An antibody Fv against a bacterial transcriptional regulator

The surface this antibody covered, on a bacterial transcriptional regulator, took in one face of a helix and the strands beside it, mixing hydrophobic side chains with charged ones and exposed backbone.

The target's sequence was: MVLTFPIPYSRSSMTTQFVTLEINLQESPAQLLQAIETGLRLSGEPLRWAITDVDLSRQKAIVEAIVIS

The starting antibody was: VH: EVQLVESGGGLVQPGGSLRLSCVASGLTVRRHAMSWVRQAPGKGLEWVSAILAGFDDTYYSDSVKGRFTISRDSSMNTLYLQMDSLRVEDTAVYFCARARYGQARPGNPSGNYFDYWGQGTLVTVSS VL: QSVVTQPPSVSAAPGQKVTISCSGGSFNIGGNGVSWYQQLPGTAPKLLIYDSNQRPSGIPDRFSGSKSGTSATLDITGLQTGDEADYYCGTEEGSGISVVFGGGTKLTVL

Co-folded model of the target and the binder:
């Protein structure tokens, strides 16, 4: 089964941005995913993202993303 | 040019209801995280509520949770705050603001901030 | 009382420098970016500084911010009478959705 979420985009009002976020590490992968999505949606609508680094000494995940705003 | 214009404030009795509106131009409300921030007369700023970009995931301060509802109408490009069970301590100027999250930089943590603000609308809750 | 504190007032003469402090703890200011807002009398807040030391377009460079440990500062140099306003710092609380503001600092230009 494919789960889809239709997000209508208008090219005339669309601005894409590359963003890099630091997200506090969480107790579980599910909580970390939720924290990442929350941080990204404060910047805009995410098209795609990845965790590109983890700083264990500061307890941060580094997330690179493309967002629409 | 981005503009946010609040309306719907007024005088209401305790226990009453009001709906605030924030009409946006120069940005698409659905594509941005939006917040309500209030300021009681002679007091500081207090975050009230937020709605995230895209899906309608909503968040509330403990002081208003269960009584206030943030929403938006993409076709009207308008953010709303439905305020129910109003109390005297809800008396404030209510601002609509766009929320952003800053970029990660070496040695410089980022965070949530508000880059565009409306002029505010006054809500007075009084007997 | 805000968990993030600011002095209630500061003052200085035109042309001088003022420093406004914003003090908190490890889990708000210590770990997160700080924003600063100017509120002129009878107006909405206006963003001056984000991410502790970043200035949005249109804000003159006589406004600058910094952070060290659990304390942040806003510096205003070349003070003008038009800078007379209330100044608020803001930072994340908890999950990054909510923002806690300092209690505000009234700047008087004498």

Every structure and outcome here was a computational prediction, and none came from an assay. Numbering runs sequentially along each chain. Antibody residues are marked heavy-chain or light-chain, and the rest belong to the target. Each variant was built on, and compared with, the best design so far, called the template.

We begin with heavy-chain phenylalanine 55 to glutamine and alanine 99 to isoleucine. The phenylalanine had rested on Arg41, and the alanine had hardly reached Leu42. Under these changes, predicted binding was better, and the variant became the template. The glutamine's backbone hydrogen-bonded to Arg41, while the larger isoleucine packed against Leu42. Either could explain the gain.

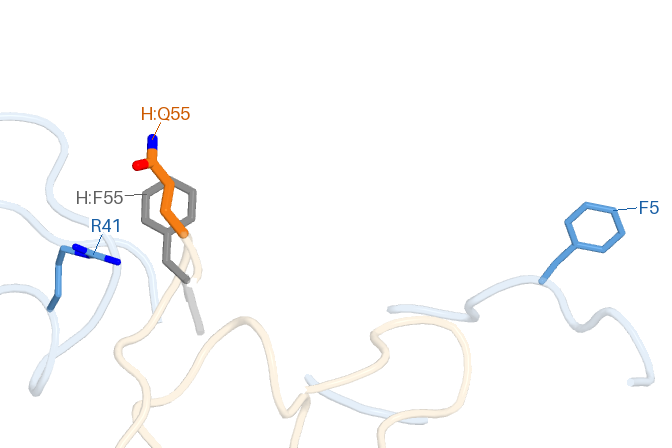
Heavy-chain phenylalanine 55 to glutamine near Phe5 and Arg41, with the old side chain gray, the new one orange and target residues blue. Dashes in these pictures mark polar contacts in a single prediction; only those that persist from model to model count as bonds in the text.

Next came heavy-chain glutamine 55 to aspartate and aspartate 57 to tyrosine. Both old residues had engaged Arg41, the aspartate through a salt bridge. The predicted interaction kept about the strength of the template, which stayed. The new aspartate took over the bridge and the tyrosine lay against Glu37, so moving the charge was probably an even trade.

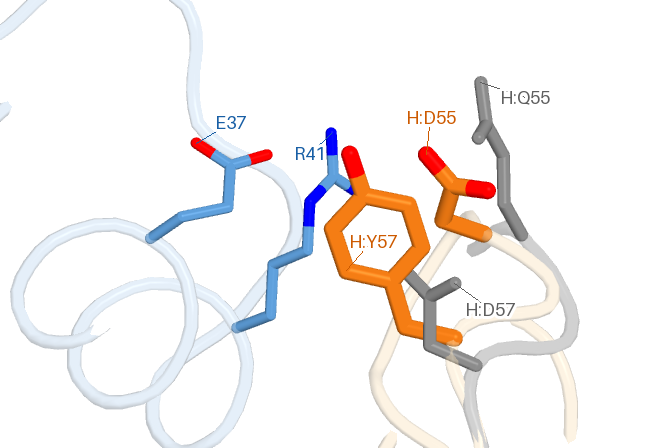
Heavy-chain glutamine 55 to aspartate and aspartate 57 to tyrosine, with Glu37 and Arg41.

Heavy-chain leucine 52 to proline replaced a side chain touching Thr38, Arg41 and Leu42. With proline installed, the antibody was expected to prove a superior binder, and it became the template. Proline touched only Arg41, and heavy-chain Asp57 lost its bridge, but light-chain Asn32 and Glu92 gained hydrogen bonds to Lys60 and Asn24, respectively. The compact, rigid ring may have let the whole antibody settle differently.

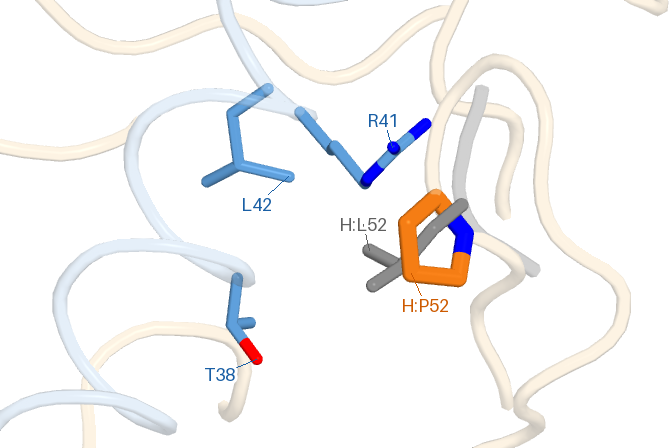
Heavy-chain leucine 52 to proline, with Thr38, Arg41 and Leu42.

Then came heavy-chain arginine 31 to leucine and tyrosine 59 to glutamine. The arginine had leaned on Met14, and the tyrosine had hydrogen-bonded to Thr38. Predicted binding was far worse. Leucine touched Met14, Ile68 and Ser69, but glutamine made no lasting contact. Losing the tyrosine's reach or the arginine's charge may have outweighed the added packing.

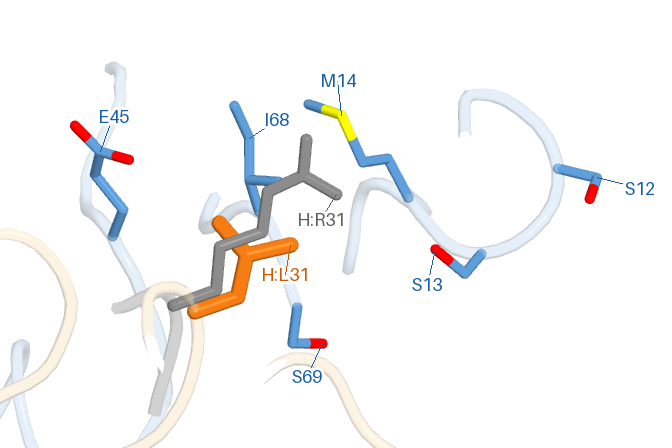
Heavy-chain arginine 31 to leucine, with nearby residues including Met14, Glu45, Ile68 and Ser69.

Another variant combined heavy-chain glycine 26 to alanine with glycine 102 to glutamine. The first had made no stable contact, and the second had grazed Thr20 and Leu21. The modelled interaction lost a great deal of strength. The antibody could not be placed reliably, leaving no contacts to interpret. Glycine permits backbone shapes that other residues resist, and either loop might have needed that freedom.

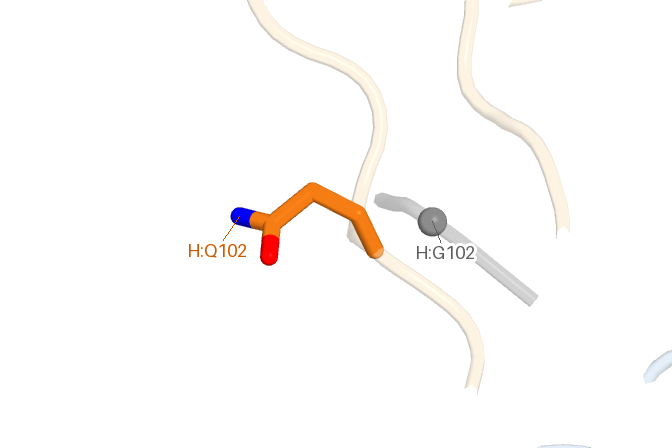
Heavy-chain glycine 102 to glutamine, with no target residue near enough to draw.

Heavy-chain leucine 27 to valine came with light-chain asparagine 32 to valine. The leucine had no regular target partner, whereas the asparagine had hydrogen-bonded to Asn24 and Lys60. With both installed, the antibody was predicted to be a much inferior binder. Neither valine engaged the target, and bonds from light-chain Glu92 to Asn24 and heavy-chain Tyr101 to the Glu22 backbone disappeared. Valine's side chain cannot hydrogen-bond, which plausibly unsettled this polar patch.

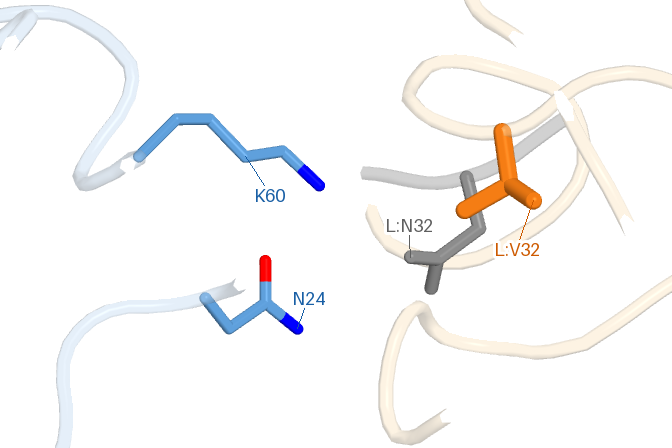
Light-chain asparagine 32 to valine, with Asn24 and Lys60.

The same residues, with the same original contacts, were changed again: heavy-chain leucine 27 to threonine and light-chain asparagine 32 to tyrosine. Computed binding was far worse. Threonine made no persistent contact. Tyrosine bonded to Asn24 but not Lys60, and light-chain Glu92 again let go of Asn24. The site may have needed a small polar group, although losing the leucine could also have disturbed its own loop.

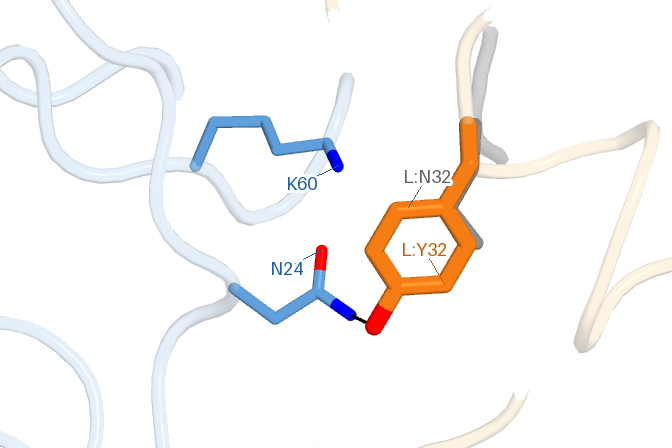
Light-chain asparagine 32 to tyrosine, with Asn24 and Lys60.

We turn to heavy-chain glycine 54 to arginine and tyrosine 59 to tryptophan. The glycine had skimmed Arg41 and Glu45, and the tyrosine had bonded to Thr38. The predicted interaction weakened sharply against the template, and no dependable arrangement of the complex emerged. Added bulk at either site, or a positive charge beside Arg41, might have been responsible.

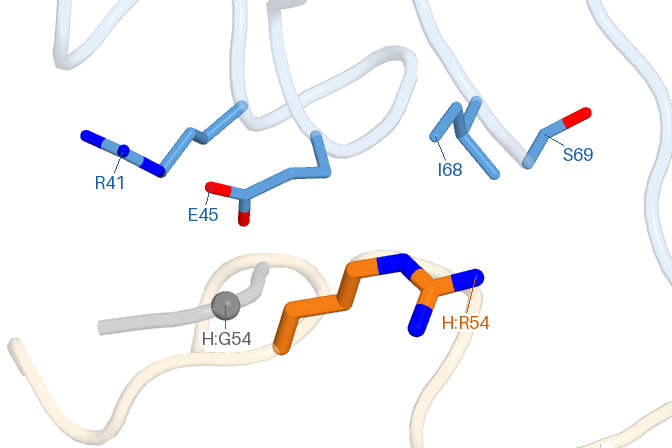
Heavy-chain glycine 54 to arginine, with Arg41, Glu45, Ile68 and Ser69.

Heavy-chain proline 52 to isoleucine was paired with light-chain glycine 94 to methionine. The proline had sat against Arg41, and the glycine had just brushed Asn24. This antibody was expected to prove a far poorer binder. The new residues made much the same contacts, but light-chain Asn32 and Glu92 lost their bonds to Asn24. Removing proline may have undone the earlier settling, or methionine may have distorted its loop.

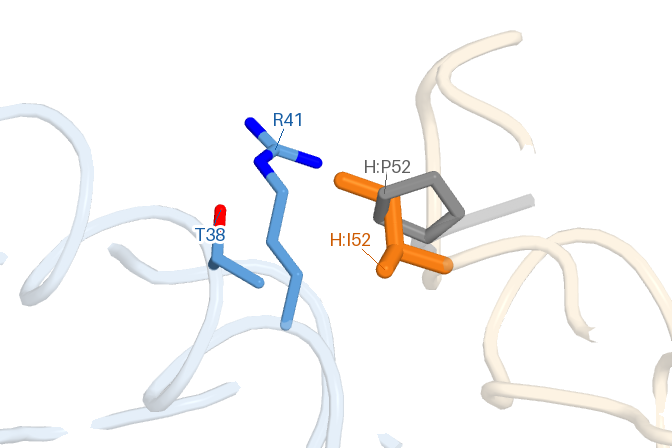
Heavy-chain proline 52 to isoleucine, with Thr38 and Arg41.

Next were light-chain glycine 31 to arginine and glutamate 92 to glutamine. The glycine's backbone had bonded to Lys60, and the glutamate to Asn24. Under these changes, predicted binding improved, giving a new template. Arginine kept the backbone bond and lay across Asn24, while glutamine scarcely touched Asn24 and light-chain Asn32 released Lys60. The arginine's reach may have compensated, though the two changes were not separated.

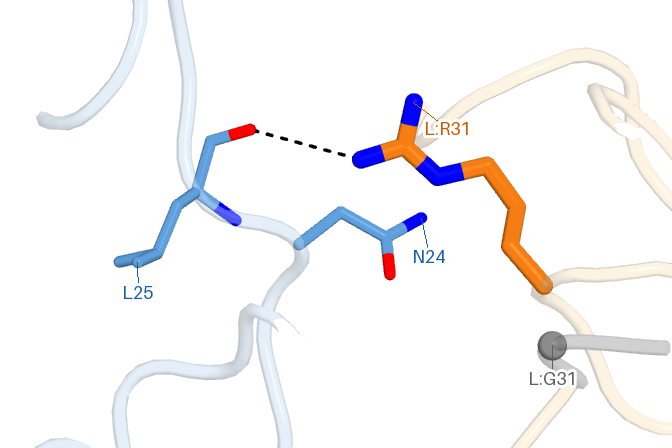
Light-chain glycine 31 to arginine, with Asn24 and Leu25.

Heavy-chain tyrosine 101 to tryptophan came with light-chain serine 95 to glutamine. The tyrosine had packed against Leu21, Ile23 and Leu42 and bonded to the Glu22 backbone, and the serine had bonded to Gln26. The modelled interaction lost strength. Glutamine gained bonds to Asn24 and packing around it, but tryptophan lost Ile23, and heavy-chain Ile99 came off Leu42. The larger ring perhaps fitted this hydrophobic patch less well.

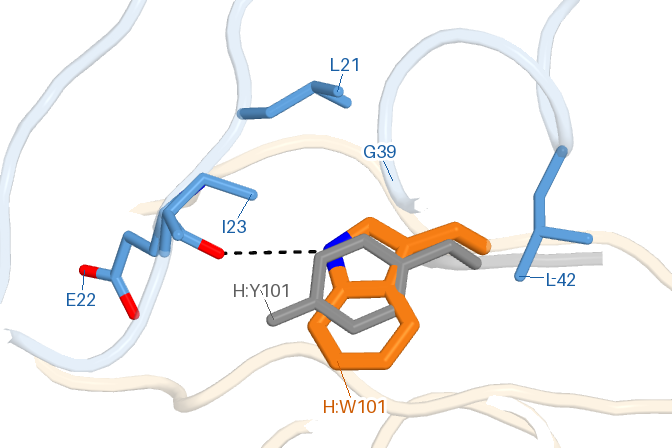
Heavy-chain tyrosine 101 to tryptophan, with Leu21, Glu22, Ile23, Gly39 and Leu42.

Heavy-chain arginine 100 to valine altered a residue in only glancing contact with Leu42. With valine installed, the antibody was predicted to be a roughly equivalent binder, and the template stayed. Valine was just as peripheral, suggesting that the arginine's charge contributed little here.

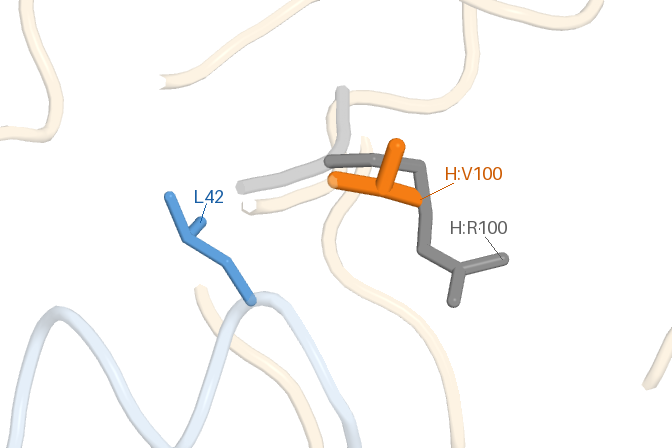
Heavy-chain arginine 100 to valine, with Leu42.

Heavy-chain arginine 100 to valine was then combined with heavy-chain asparagine 112 to serine. Both old residues had only skirted Leu42. Predicted binding was better, and this became the template. Both new residues stayed marginal, while light-chain Ser95 traded its Gln26 bond for packing on Ala35. Since valine alone had been neutral, serine appeared to make the difference, at least alongside valine. The contacts did not explain why.

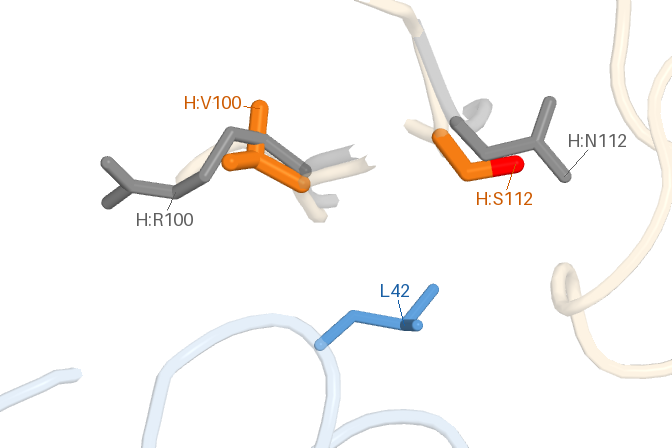
Heavy-chain arginine 100 to valine and asparagine 112 to serine, with Leu42.

Then came heavy-chain glutamine 55 to phenylalanine and light-chain arginine 31 to aspartate. The glutamine had packed against and bonded to Arg41. The arginine had bonded to Asn24, the Gln59 backbone and, through its own backbone, Lys60, whose like charge lay close. The computed interaction lost strength. Phenylalanine kept only the packing, and aspartate only the Lys60 backbone bond. The lost hydrogen bonds probably mattered more than any relief of repulsion.

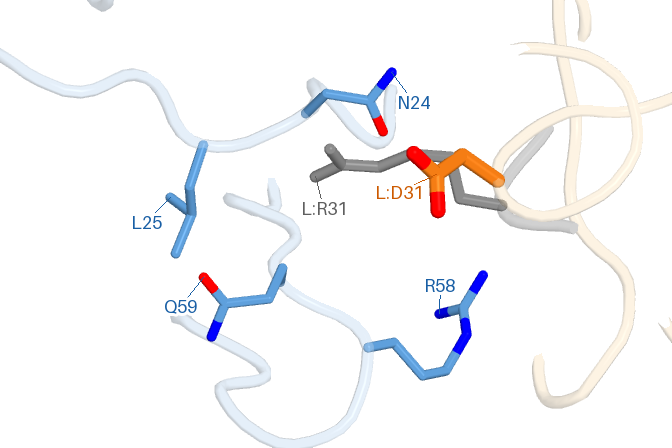
Light-chain arginine 31 to aspartate, with Asn24, Leu25, Arg58 and Gln59.

Light-chain asparagine 32 to leucine and serine 95 to leucine replaced residues that had, respectively, bonded to Asn24 and rested on Ala35 and Thr38. The antibody was expected to prove a much inferior binder. The first leucine merely packed on Asn24, and the second touched Gln26, Gln34 and Ala35. Heavy-chain Asp57 regained its Arg41 bridge, but heavy-chain Ser110 lost a backbone bond to Glu22. Hydrophobic bulk seemed a poor substitute for small polar groups.

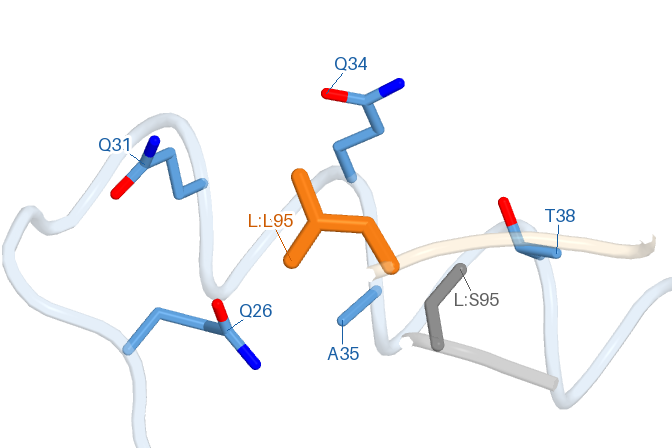
Light-chain serine 95 to leucine, with Gln26, Gln31, Gln34, Ala35 and Thr38.

Heavy-chain glutamine 55 to phenylalanine was also tried with heavy-chain valine 100 to arginine. The glutamine had bonded to Arg41, and the valine had grazed Leu42. Under these reversions, predicted binding was worse. Arginine remained peripheral, phenylalanine packed without bonding, and heavy-chain Gln103 lost its bond to the Thr20 backbone. This again suggested that Arg41 preferred a polar partner, although the restored arginine may have contributed.

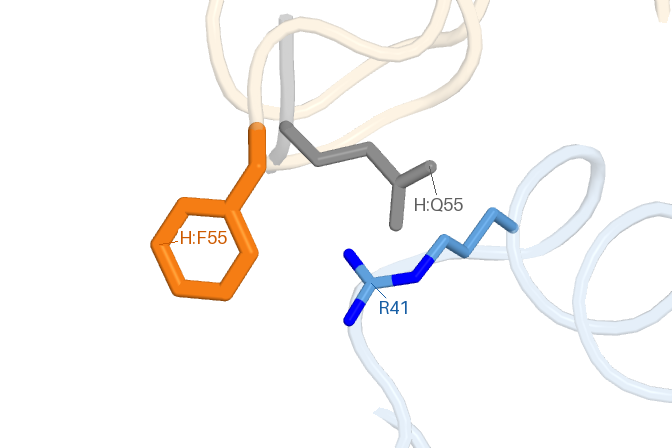
Heavy-chain glutamine 55 to phenylalanine, with Arg41.

Heavy-chain tyrosine 59 to isoleucine came with heavy-chain serine 112 to asparagine. By now the tyrosine only brushed Gln34 and Thr38, and the serine Leu42. The predicted interaction lost strength against the template. Both replacements made only faint contact, and light-chain Ser95 left Ala35. That fitted an indirect benefit from heavy-chain Ser112, but losing the tyrosine could also have hurt.

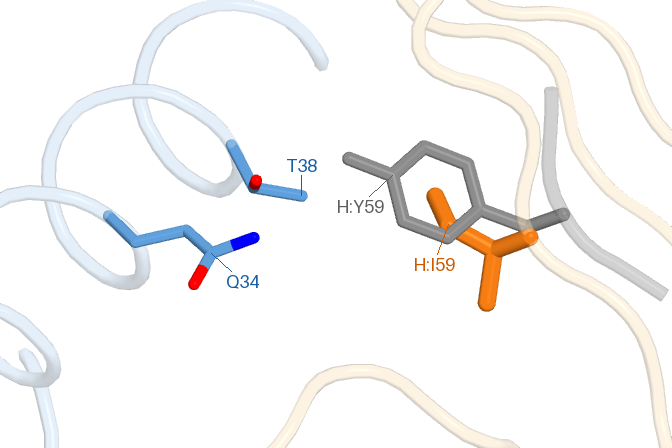
Heavy-chain tyrosine 59 to isoleucine, with Gln34 and Thr38.

The best design overall therefore carried heavy-chain Pro52, Gln55, Ile99, Val100 and Ser112, with light-chain Arg31 and Gln92. It was predicted to bind far better than the start, through a confidently modelled interface.

Its sequence was: VH: EVQLVESGGGLVQPGGSLRLSCVASGLTVRRHAMSWVRQAPGKGLEWVSAIPAGQDDTYYSDSVKGRFTISRDSSMNTLYLQMDSLRVEDTAVYFCARIVYGQARPGNPSGSYFDYWGQGTLVTVSS VL: QSVVTQPPSVSAAPGQKVTISCSGGSFNIGRNGVSWYQQLPGTAPKLLIYDSNQRPSGIPDRFSGSKSGTSATLDITGLQTGDEADYYCGTQEGSGISVVFGGGTKLTVL

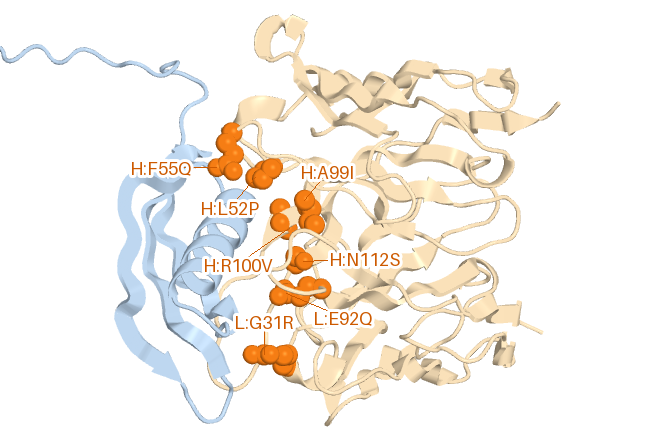
The final complex, with the target pale blue, the antibody pale orange and side chains that differ from the start as orange spheres.

So what did this target want? Around Leu21, Ile23 and Leu42, the predictions favored fitted hydrophobic packing, from heavy-chain Tyr101 and, on Leu42, Ala33 and Ile99. Along Thr20 and Glu22, they favored hydrogen bonds from heavy-chain Tyr101, Gln103, Ala104 and Ser110, largely involving backbone. At Arg41, they favored compact heavy-chain Pro52, backbone bonds from Ala53 and Gly54, and polar Gln55, while heavy-chain Arg31 paired with nearby Glu45. At Asn24, they favored long, polar light-chain Arg31 beside small, polar Asn32. Serine suited heavy-chain position 112 despite little contact.

The predictions disfavored variants that replaced light-chain Asn32 or heavy-chain Tyr59, enlarged light-chain Ser95 or heavy-chain Tyr101, restored heavy-chain Phe55, or put side chains on the heavy-chain loop glycines. Those changes all came in pairs, so individual blame remained uncertain, but added bulk that cost existing hydrogen bonds was repeatedly predicted to be a poor exchange.